# Mutating a minibinder against UDP-glucose 4-epimerase

The target is a protein annotated as UDP-glucose 4-epimerase, and the chain used here may be a single domain of it.

Target sequence: MKRLSSTPKALEVVTMLEDKFGRLMFYQAGGCCEGTQPQCFEEGGFYLRTGDVCIGQIKDFKFWIDKDLFEYWKFSHFELDVVDGFGPGGFSLETPYGKTFKVNYTLFSPDELDQLEPISRFGED

The site combines an aromatic helical stretch (Y72, W73, F75) with a strand (Y105 to L107) whose backbone is open to hydrogen bonding. P110 and L113 extend the nonpolar surface, and the acidic E71 and D114 flank it. The binder is a 63-residue minibinder with three helices.

Starting binder sequence: DVDWDALSPAERRRLARRYRRAVRARYAELGGEMGANLMAQVDEMSPDDLYEYYLRMILGRGN

In silico complex, binder last:
């Protein structure tokens, strides 16, 4: 059971950003207002903390979640999506192109929770 | 300390209302449209699923 997927529209935007910037990364910050808006950076463009959680990849680009918020997010499937328009703020590579990444969240069933692929953590072998 | 398997369906439904409130409160902490969406998903869970979520999310049991 994977924790992460993308819509075709989101994948198109990721491909366009890859063509412009090279390797990418995604980061889901904390806070109630930012919880719906992942940010996209060039790989290495965001300083991860030891213990930040990788929940999967979009193409070959890792999707990270704040280590302290993973206790809430470990129960949810993340679908990376994109809408037209500008988000509420923050720096993200899609923004100058009139796009805003978002996540559609679906809670796993208990059986699905038992079948989830393992996560990895930044800075831990 | 509840023996879930020994409860009647009616007892499970009664406890599930309490578990739903607790799990919904955790997602209410997130706030916004996201919190509301997750709470709506919790409202669709069976009593058995709510019990399992309560054990894992509220009591910290399982992984």
């Amino acid at each position: 059971m994977k924790r992460l997927s993308s819509t075709p529209k989101a994948l198109e935007v990721v491909t366009m950003l890859e063509d412009k910037f090279g390797r990418l990364m995604f980061y889901q910050a904390g806070g109630c207002c930012e919880g719906t808006q992942p940010q996209c950076f060039e790989e290495g463009g965001f300083y991860l903390r030891t213990g930040d959680v990788c929940i999967g990849q979009i193409k070959d680009f890792k999707f990270w979640i704040d280590k302290d918020l993973f206790e809430y997010w470990k129960f949810s499937h993340f679908e990376l999506d994109v809408v037209d328009g500008f988000g509420p703020g923050g720096f993200s590579l899609e923004t100058p192109y009139g796009k805003t990444f978002k996540v559609n969240y679906t809670l796993f069933s208990p059986d699905e929770l038992d079948q989830l692929e393992p996560i990895s953590r930044f800075g831990e072998d | 300390d509840v023996d879930w398997d020994a409860l009647s369906p009616a007892e499970r439904r009664r406890l599930a209302r309490r578990y739903r409130r607790a799990v919904r409160a955790r997602y209410a902490e997130l706030g916004g449209e996201m919190g509301a969406n997750l709470m709506a998903q919790v409202d669709e869970m069976s009593p058995d699923d709510l019990y399992e979520y309560y054990l894992r999310m509220i009591l910290g049991r399982g992984n």

All structures and outcomes here are computed with a structural model, so the effects are likely but not verified by measurement. Each mutant is compared with the parent sequence, meaning the best design up to that point. Mutations are always in the binder.

## Y27I and E52F

The mutant carrying Y27I and E52F ranks lower than the parent sequence. In helix 1, Y27 rests against target L107, which the shorter isoleucine hardly reaches. In helix 3, F52 meets target P110 as the glutamate does. Binder Y53 loses its hydrogen bond to the target F108 backbone, and binder R56 trades target F75 for P110. These losses may explain the drop, though neither mutation is isolated.

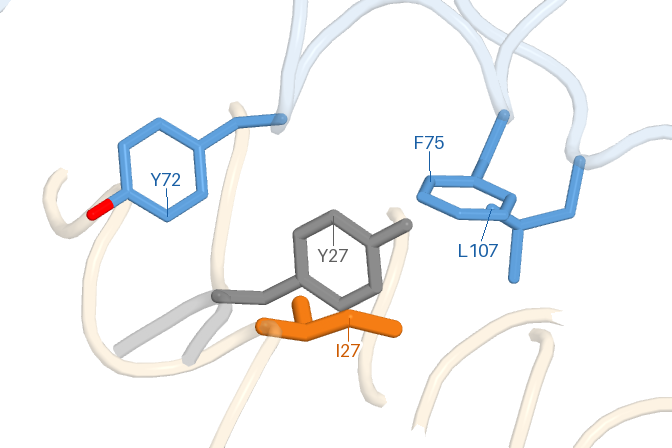
Y27I, with the old side chain in gray, the new one in orange, and target Y72, F75 and L107 in blue. Dashes in these pictures mark polar contacts in a single prediction; some don't hold up in repeat predictions, and the text doesn't count them.

## M34F and Q41T

With M34F and Q41T, both in helix 2, computed binding goes down sharply. In the parent sequence, M34 lies against target T36, W73 and Y105, while Q41 hydrogen bonds to the backbone of target Y105 and L107. The mutant cannot be placed reliably on the target. Phenylalanine may be too bulky, threonine too short, or both.

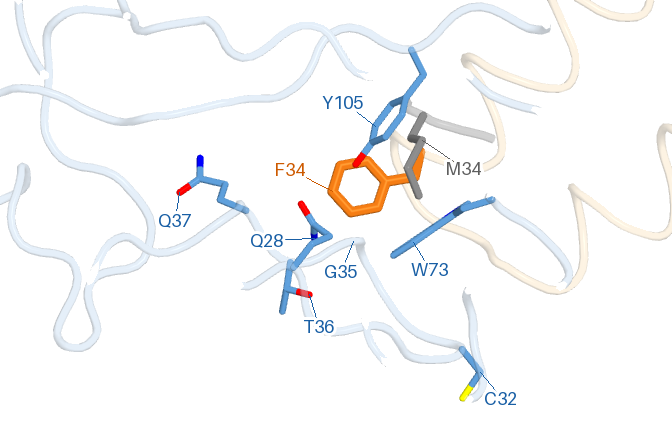
M34F among target residues including T36, W73 and Y105.

## D49I and M57A

D49I with M57A comes out behind in the prediction. Both helix 3 positions keep their partners, target P110 for residue 49 and target F75 for residue 57, but binder Y53 slips off P110. Alanine presumably covers less of the F75 ring than methionine does, although either mutation could be responsible.

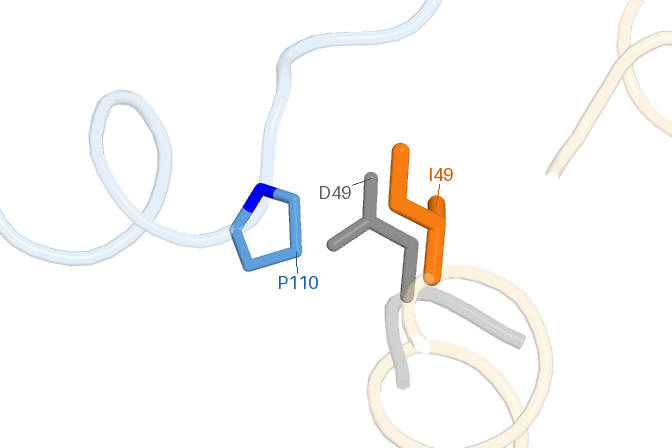
D49I beside target P110.

## G35A

G35A is predicted to boost binding and enters the parent sequence. Neither glycine nor alanine at this helix 2 position makes a lasting contact with the target, so the benefit is probably indirect. Alanine favors a helical backbone more than glycine does, and may steady the helix that presents binder M34, L38 and Q41.

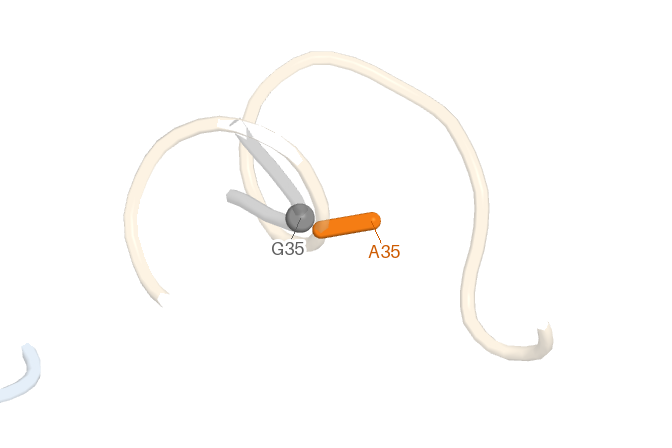
G35A, with no target residue near enough to be drawn.

## D49L

D49L ranks far lower than the new parent sequence. Leucine touches target P110 just as aspartate does, and the contacts do not account for so large a drop. The swap removes a charge from helix 3 and adds nonpolar surface without finding a new partner.

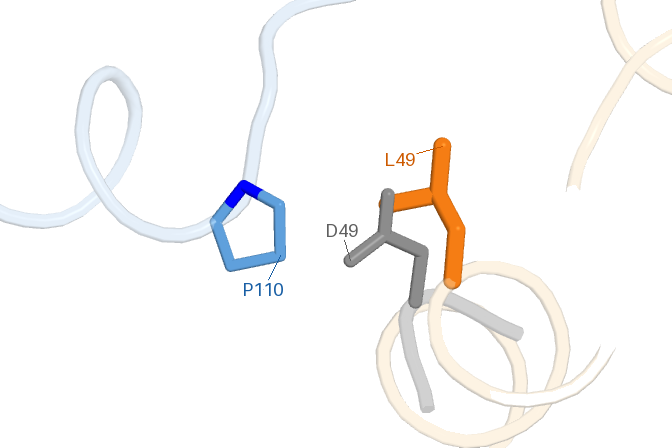
D49L next to target P110.

## L38F

L38F is predicted to diminish binding. Leucine in helix 2 sits against target W73 and L107, and the larger ring also reaches target S76 and Y105. However, binder L30 loses touch with W73. The added bulk may unsettle neighboring side chains in this background, offsetting the wider coverage.

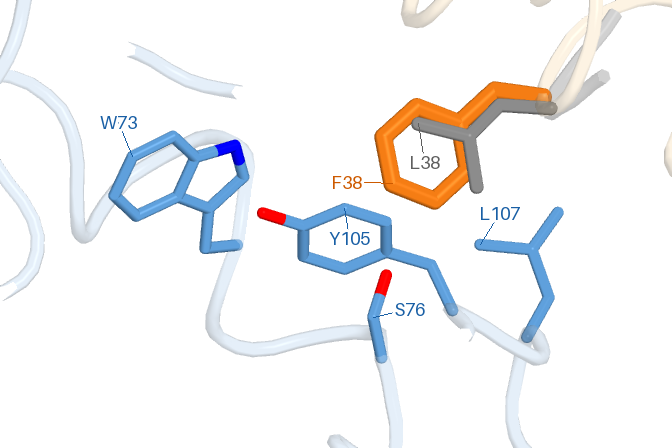
L38F with target W73, S76, Y105 and L107.

## Y27F and L38F

Paired with Y27F, L38F comes out ahead in the prediction, and both mutations join the parent sequence. F27 keeps the tyrosine's contact with target L107, while F38 lies against target S76, Y105 and L107. Binder R26 gains a salt bridge to target E71, and binder Y53 gives up its contact with L107.

This mutant differs from the previous one only by the hydroxyl at position 27, so removing that group helps when F38 is present. Perhaps the two rings settle together more easily without a polar group to accommodate. Y27F is not tested alone.

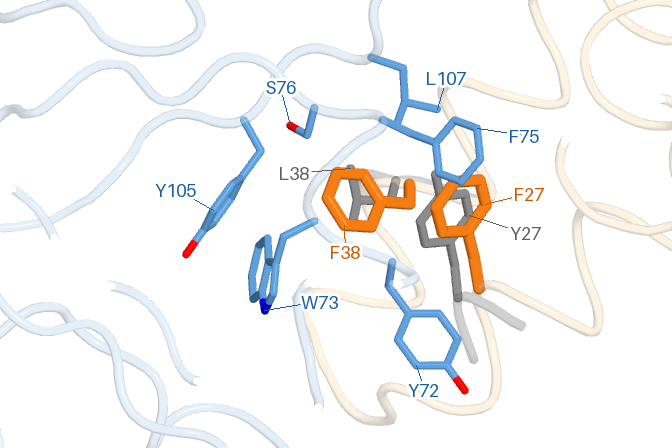
Y27F and L38F facing target Y72, W73, F75, S76, Y105 and L107.

## F27M and Q41S

Combining F27M with Q41S puts the mutant far behind in the prediction, and the model finds no dependable binding arrangement. Methionine replaces the ring resting on target L107, and serine is probably too short to reproduce glutamine's hydrogen bonds to the target strand. Their effects cannot be separated here.

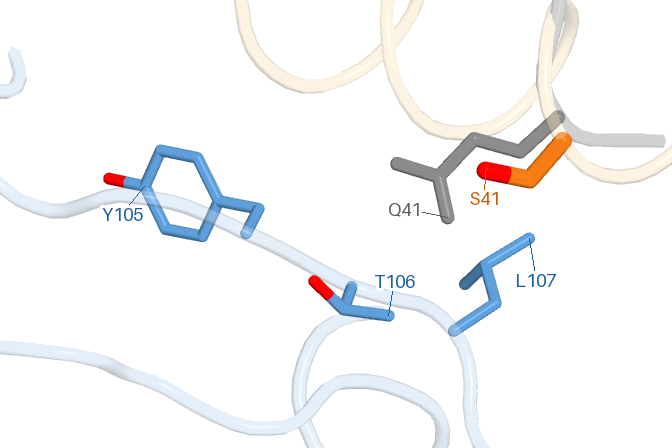
Q41S, with the mutant overlaid on the parent sequence's pose, beside target Y105, T106 and L107.

## R26K

R26K leaves computed binding essentially unchanged, and the parent sequence keeps arginine. Lysine preserves the salt bridge from helix 1 to target E71 and also leans on target Y72. Either long, positively charged side chain appears to suit this acidic edge.

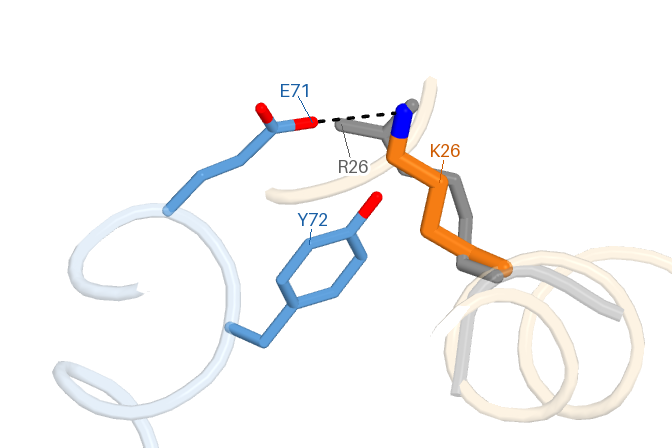
R26K near target E71 and Y72.

## N37T and Y53M

Computed binding falls steeply with N37T and Y53M. Position 37 in helix 2 only grazes target Y105, before and after. In helix 3, Y53 spans target F75, P110 and L113 and hydrogen bonds to the target F108 backbone, whereas methionine retains only F75. Binder M45 also leaves target L107, and binder R56 shifts from F75 to P110. Loss of the tyrosine's ring and hydroxyl is the likelier cause, but N37T may contribute.

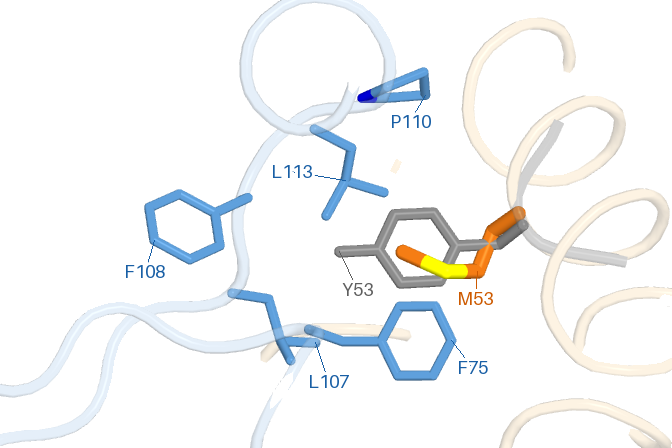
Y53M with target F75, L107, F108, P110 and L113.

## M34V

M34V ranks higher and is carried forward. In the parent sequence, the helix 2 methionine touches target T36 and W73, while valine sits against W73 and Y105. A compact side chain may fit these aromatic rings more readily, with less flexibility to give up on binding.

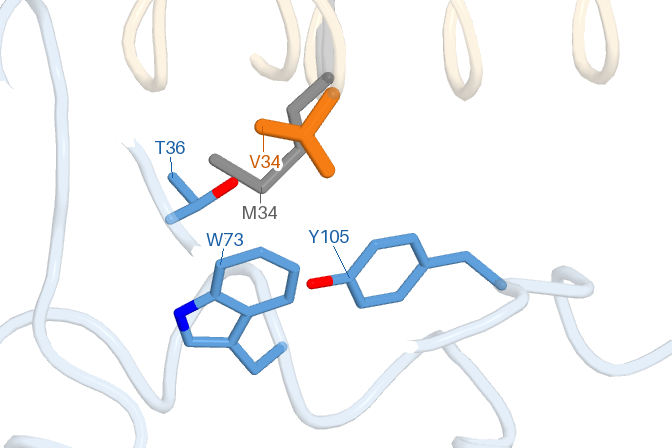
M34V beside target T36, W73 and Y105.

## Q41N

Q41N is predicted to diminish binding greatly. Asparagine keeps the amide but is one methylene shorter. The hydrogen bonds to the backbone of target Y105 and L107 vanish, along with the contact to target T106, leaving only packing against L107. Hydrogen bonds demand precise distances, so glutamine's reach seems essential. This also fits the large drops in the mutants containing Q41T and Q41S.

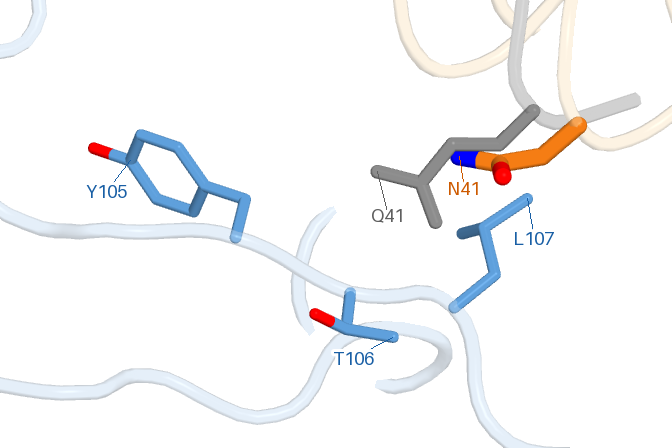
Q41N alongside target Y105, T106 and L107.

## D49Y

The D49Y mutant ranks about level with the parent sequence and is not adopted. Tyrosine keeps the contact with target P110 and adds target S109, while binder Y53 loses P110, so gain and loss may cancel. Since tyrosine is tolerated, removal of the charge alone is unlikely to explain the D49L result.

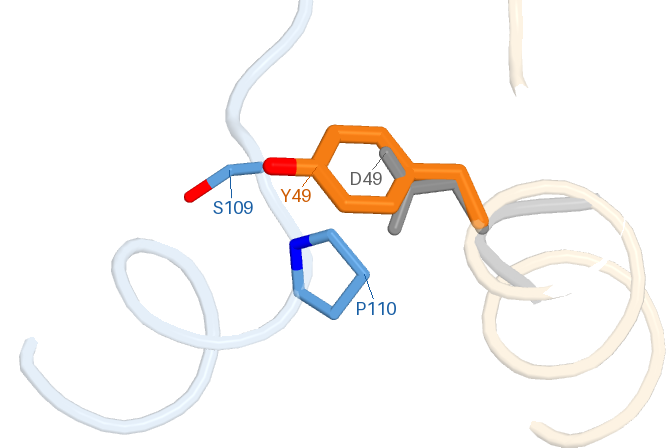
D49Y with target S109 and P110.

## V34A

V34A makes little difference to predicted binding, so valine stays. Alanine still meets target W73 and Y105 and also touches target T36. A small nonpolar side chain appears sufficient here, without any need for valine's branching.

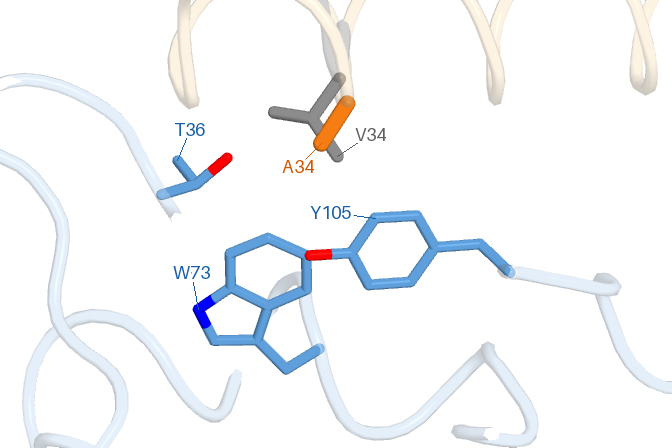
V34A near target T36, W73 and Y105.

## R26L

With R26L, computed binding goes down. Leucine maintains arginine's contact with target Y72 but cannot form the salt bridge to target E71. Binder E29 no longer sits near the like charge of E71, yet any relief is evidently too small to compensate. Together with R26K, this suggests that the positive charge is what matters at position 26.

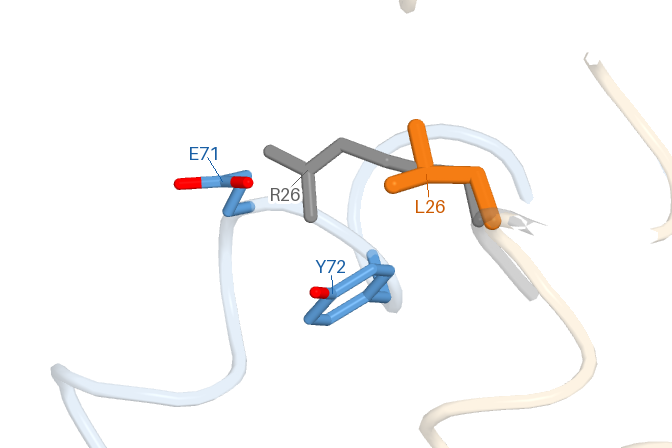
R26L beside target E71 and Y72.

## L30P and F38Q

The L30P and F38Q mutant ranks much lower. In helix 1, P30 keeps target Y72 but exchanges target W73 for target E34. Q38 hydrogen bonds to target S76 and forfeits the ring's packing across W73, S76, Y105 and L107.

Elsewhere, hydrogen bonds form from the binder F27 backbone to target Y72 and from binder N37 to the target Y105 backbone, while the binder's R26 salt bridge and E29 hydrogen bond disappear. Proline probably distorts helix 1, and glutamine probably suits the largely nonpolar patch poorly, but their shares of the loss are unknown.

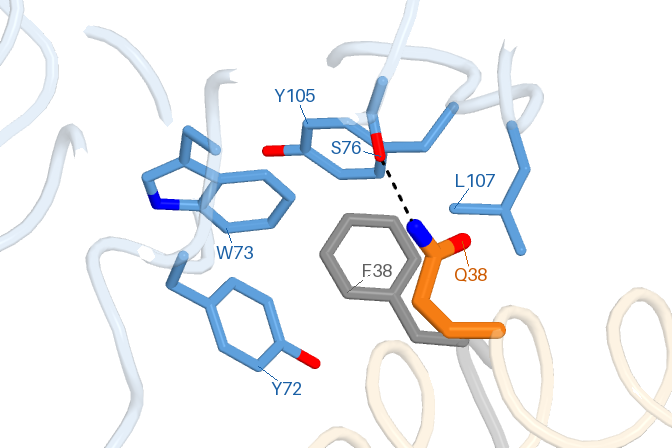
F38Q facing target Y72, W73, S76, Y105 and L107.

## L30Q

L30Q comes out behind in the prediction. Leucine contacts both target Y72 and W73, whereas glutamine holds only Y72. Binder E29 again moves clear of target E71 without a net benefit. A polar amide seems a poor substitute for leucine against the tryptophan ring.

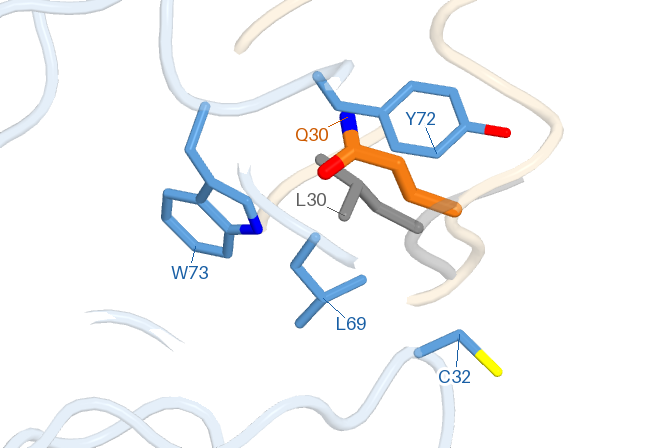
L30Q with target C32, L69, Y72 and W73.

## The design with Y27F, M34V, G35A and L38F

The best design overall carries Y27F, M34V, G35A and L38F. It ranks far higher than the starting binder, and its interface is predicted with confidence.

Final binder sequence: DVDWDALSPAERRRLARRYRRAVRARFAELGGEVAANFMAQVDEMSPDDLYEYYLRMILGRGN

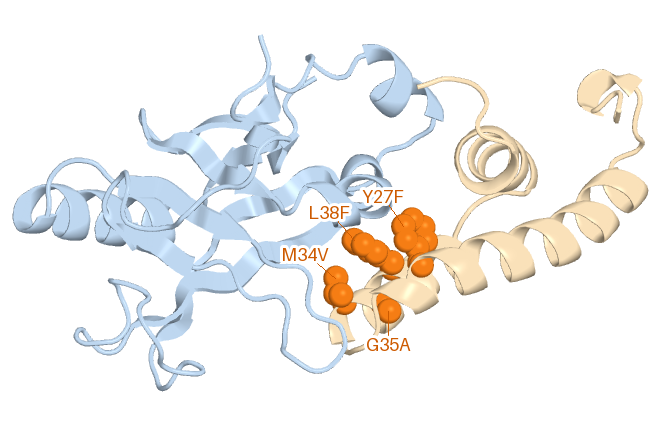
The whole final complex, with the target in pale blue, the binder in pale orange, and the side chains changed by Y27F, M34V, G35A and L38F as orange spheres.

## What this target wants from a binder

The predictions favor nonpolar packing across target W73, F75, Y105 and L107, anchored by hydrogen bonds to the target backbone. The clearest requirement is glutamine at binder position 41, long enough to reach the strand. Tyrosine at 53 appears to be another anchor, combining ring packing with backbone hydrogen bonding, although its only test is a double mutant.

Around these anchors, the favored binder has phenylalanines at 27 and 38 as a pair, leucine at 30 against target Y72 and W73, and a compact valine or alanine at 34. Arginine or lysine at 26 complements target E71, and alanine is preferred to glycine at 35, probably for helix stability.

The predictions argue against shortening binder Q41, removing the positive charge at 26, and introducing F38 while Y27 remains. Mutants with glutamine at 30 or 38, proline at 30, a nonaromatic residue at 27, or leucine or isoleucine at 49 also rank lower, though several of these are seen only in combination. Touching more of the target does not by itself raise computed binding, especially when existing contacts are displaced.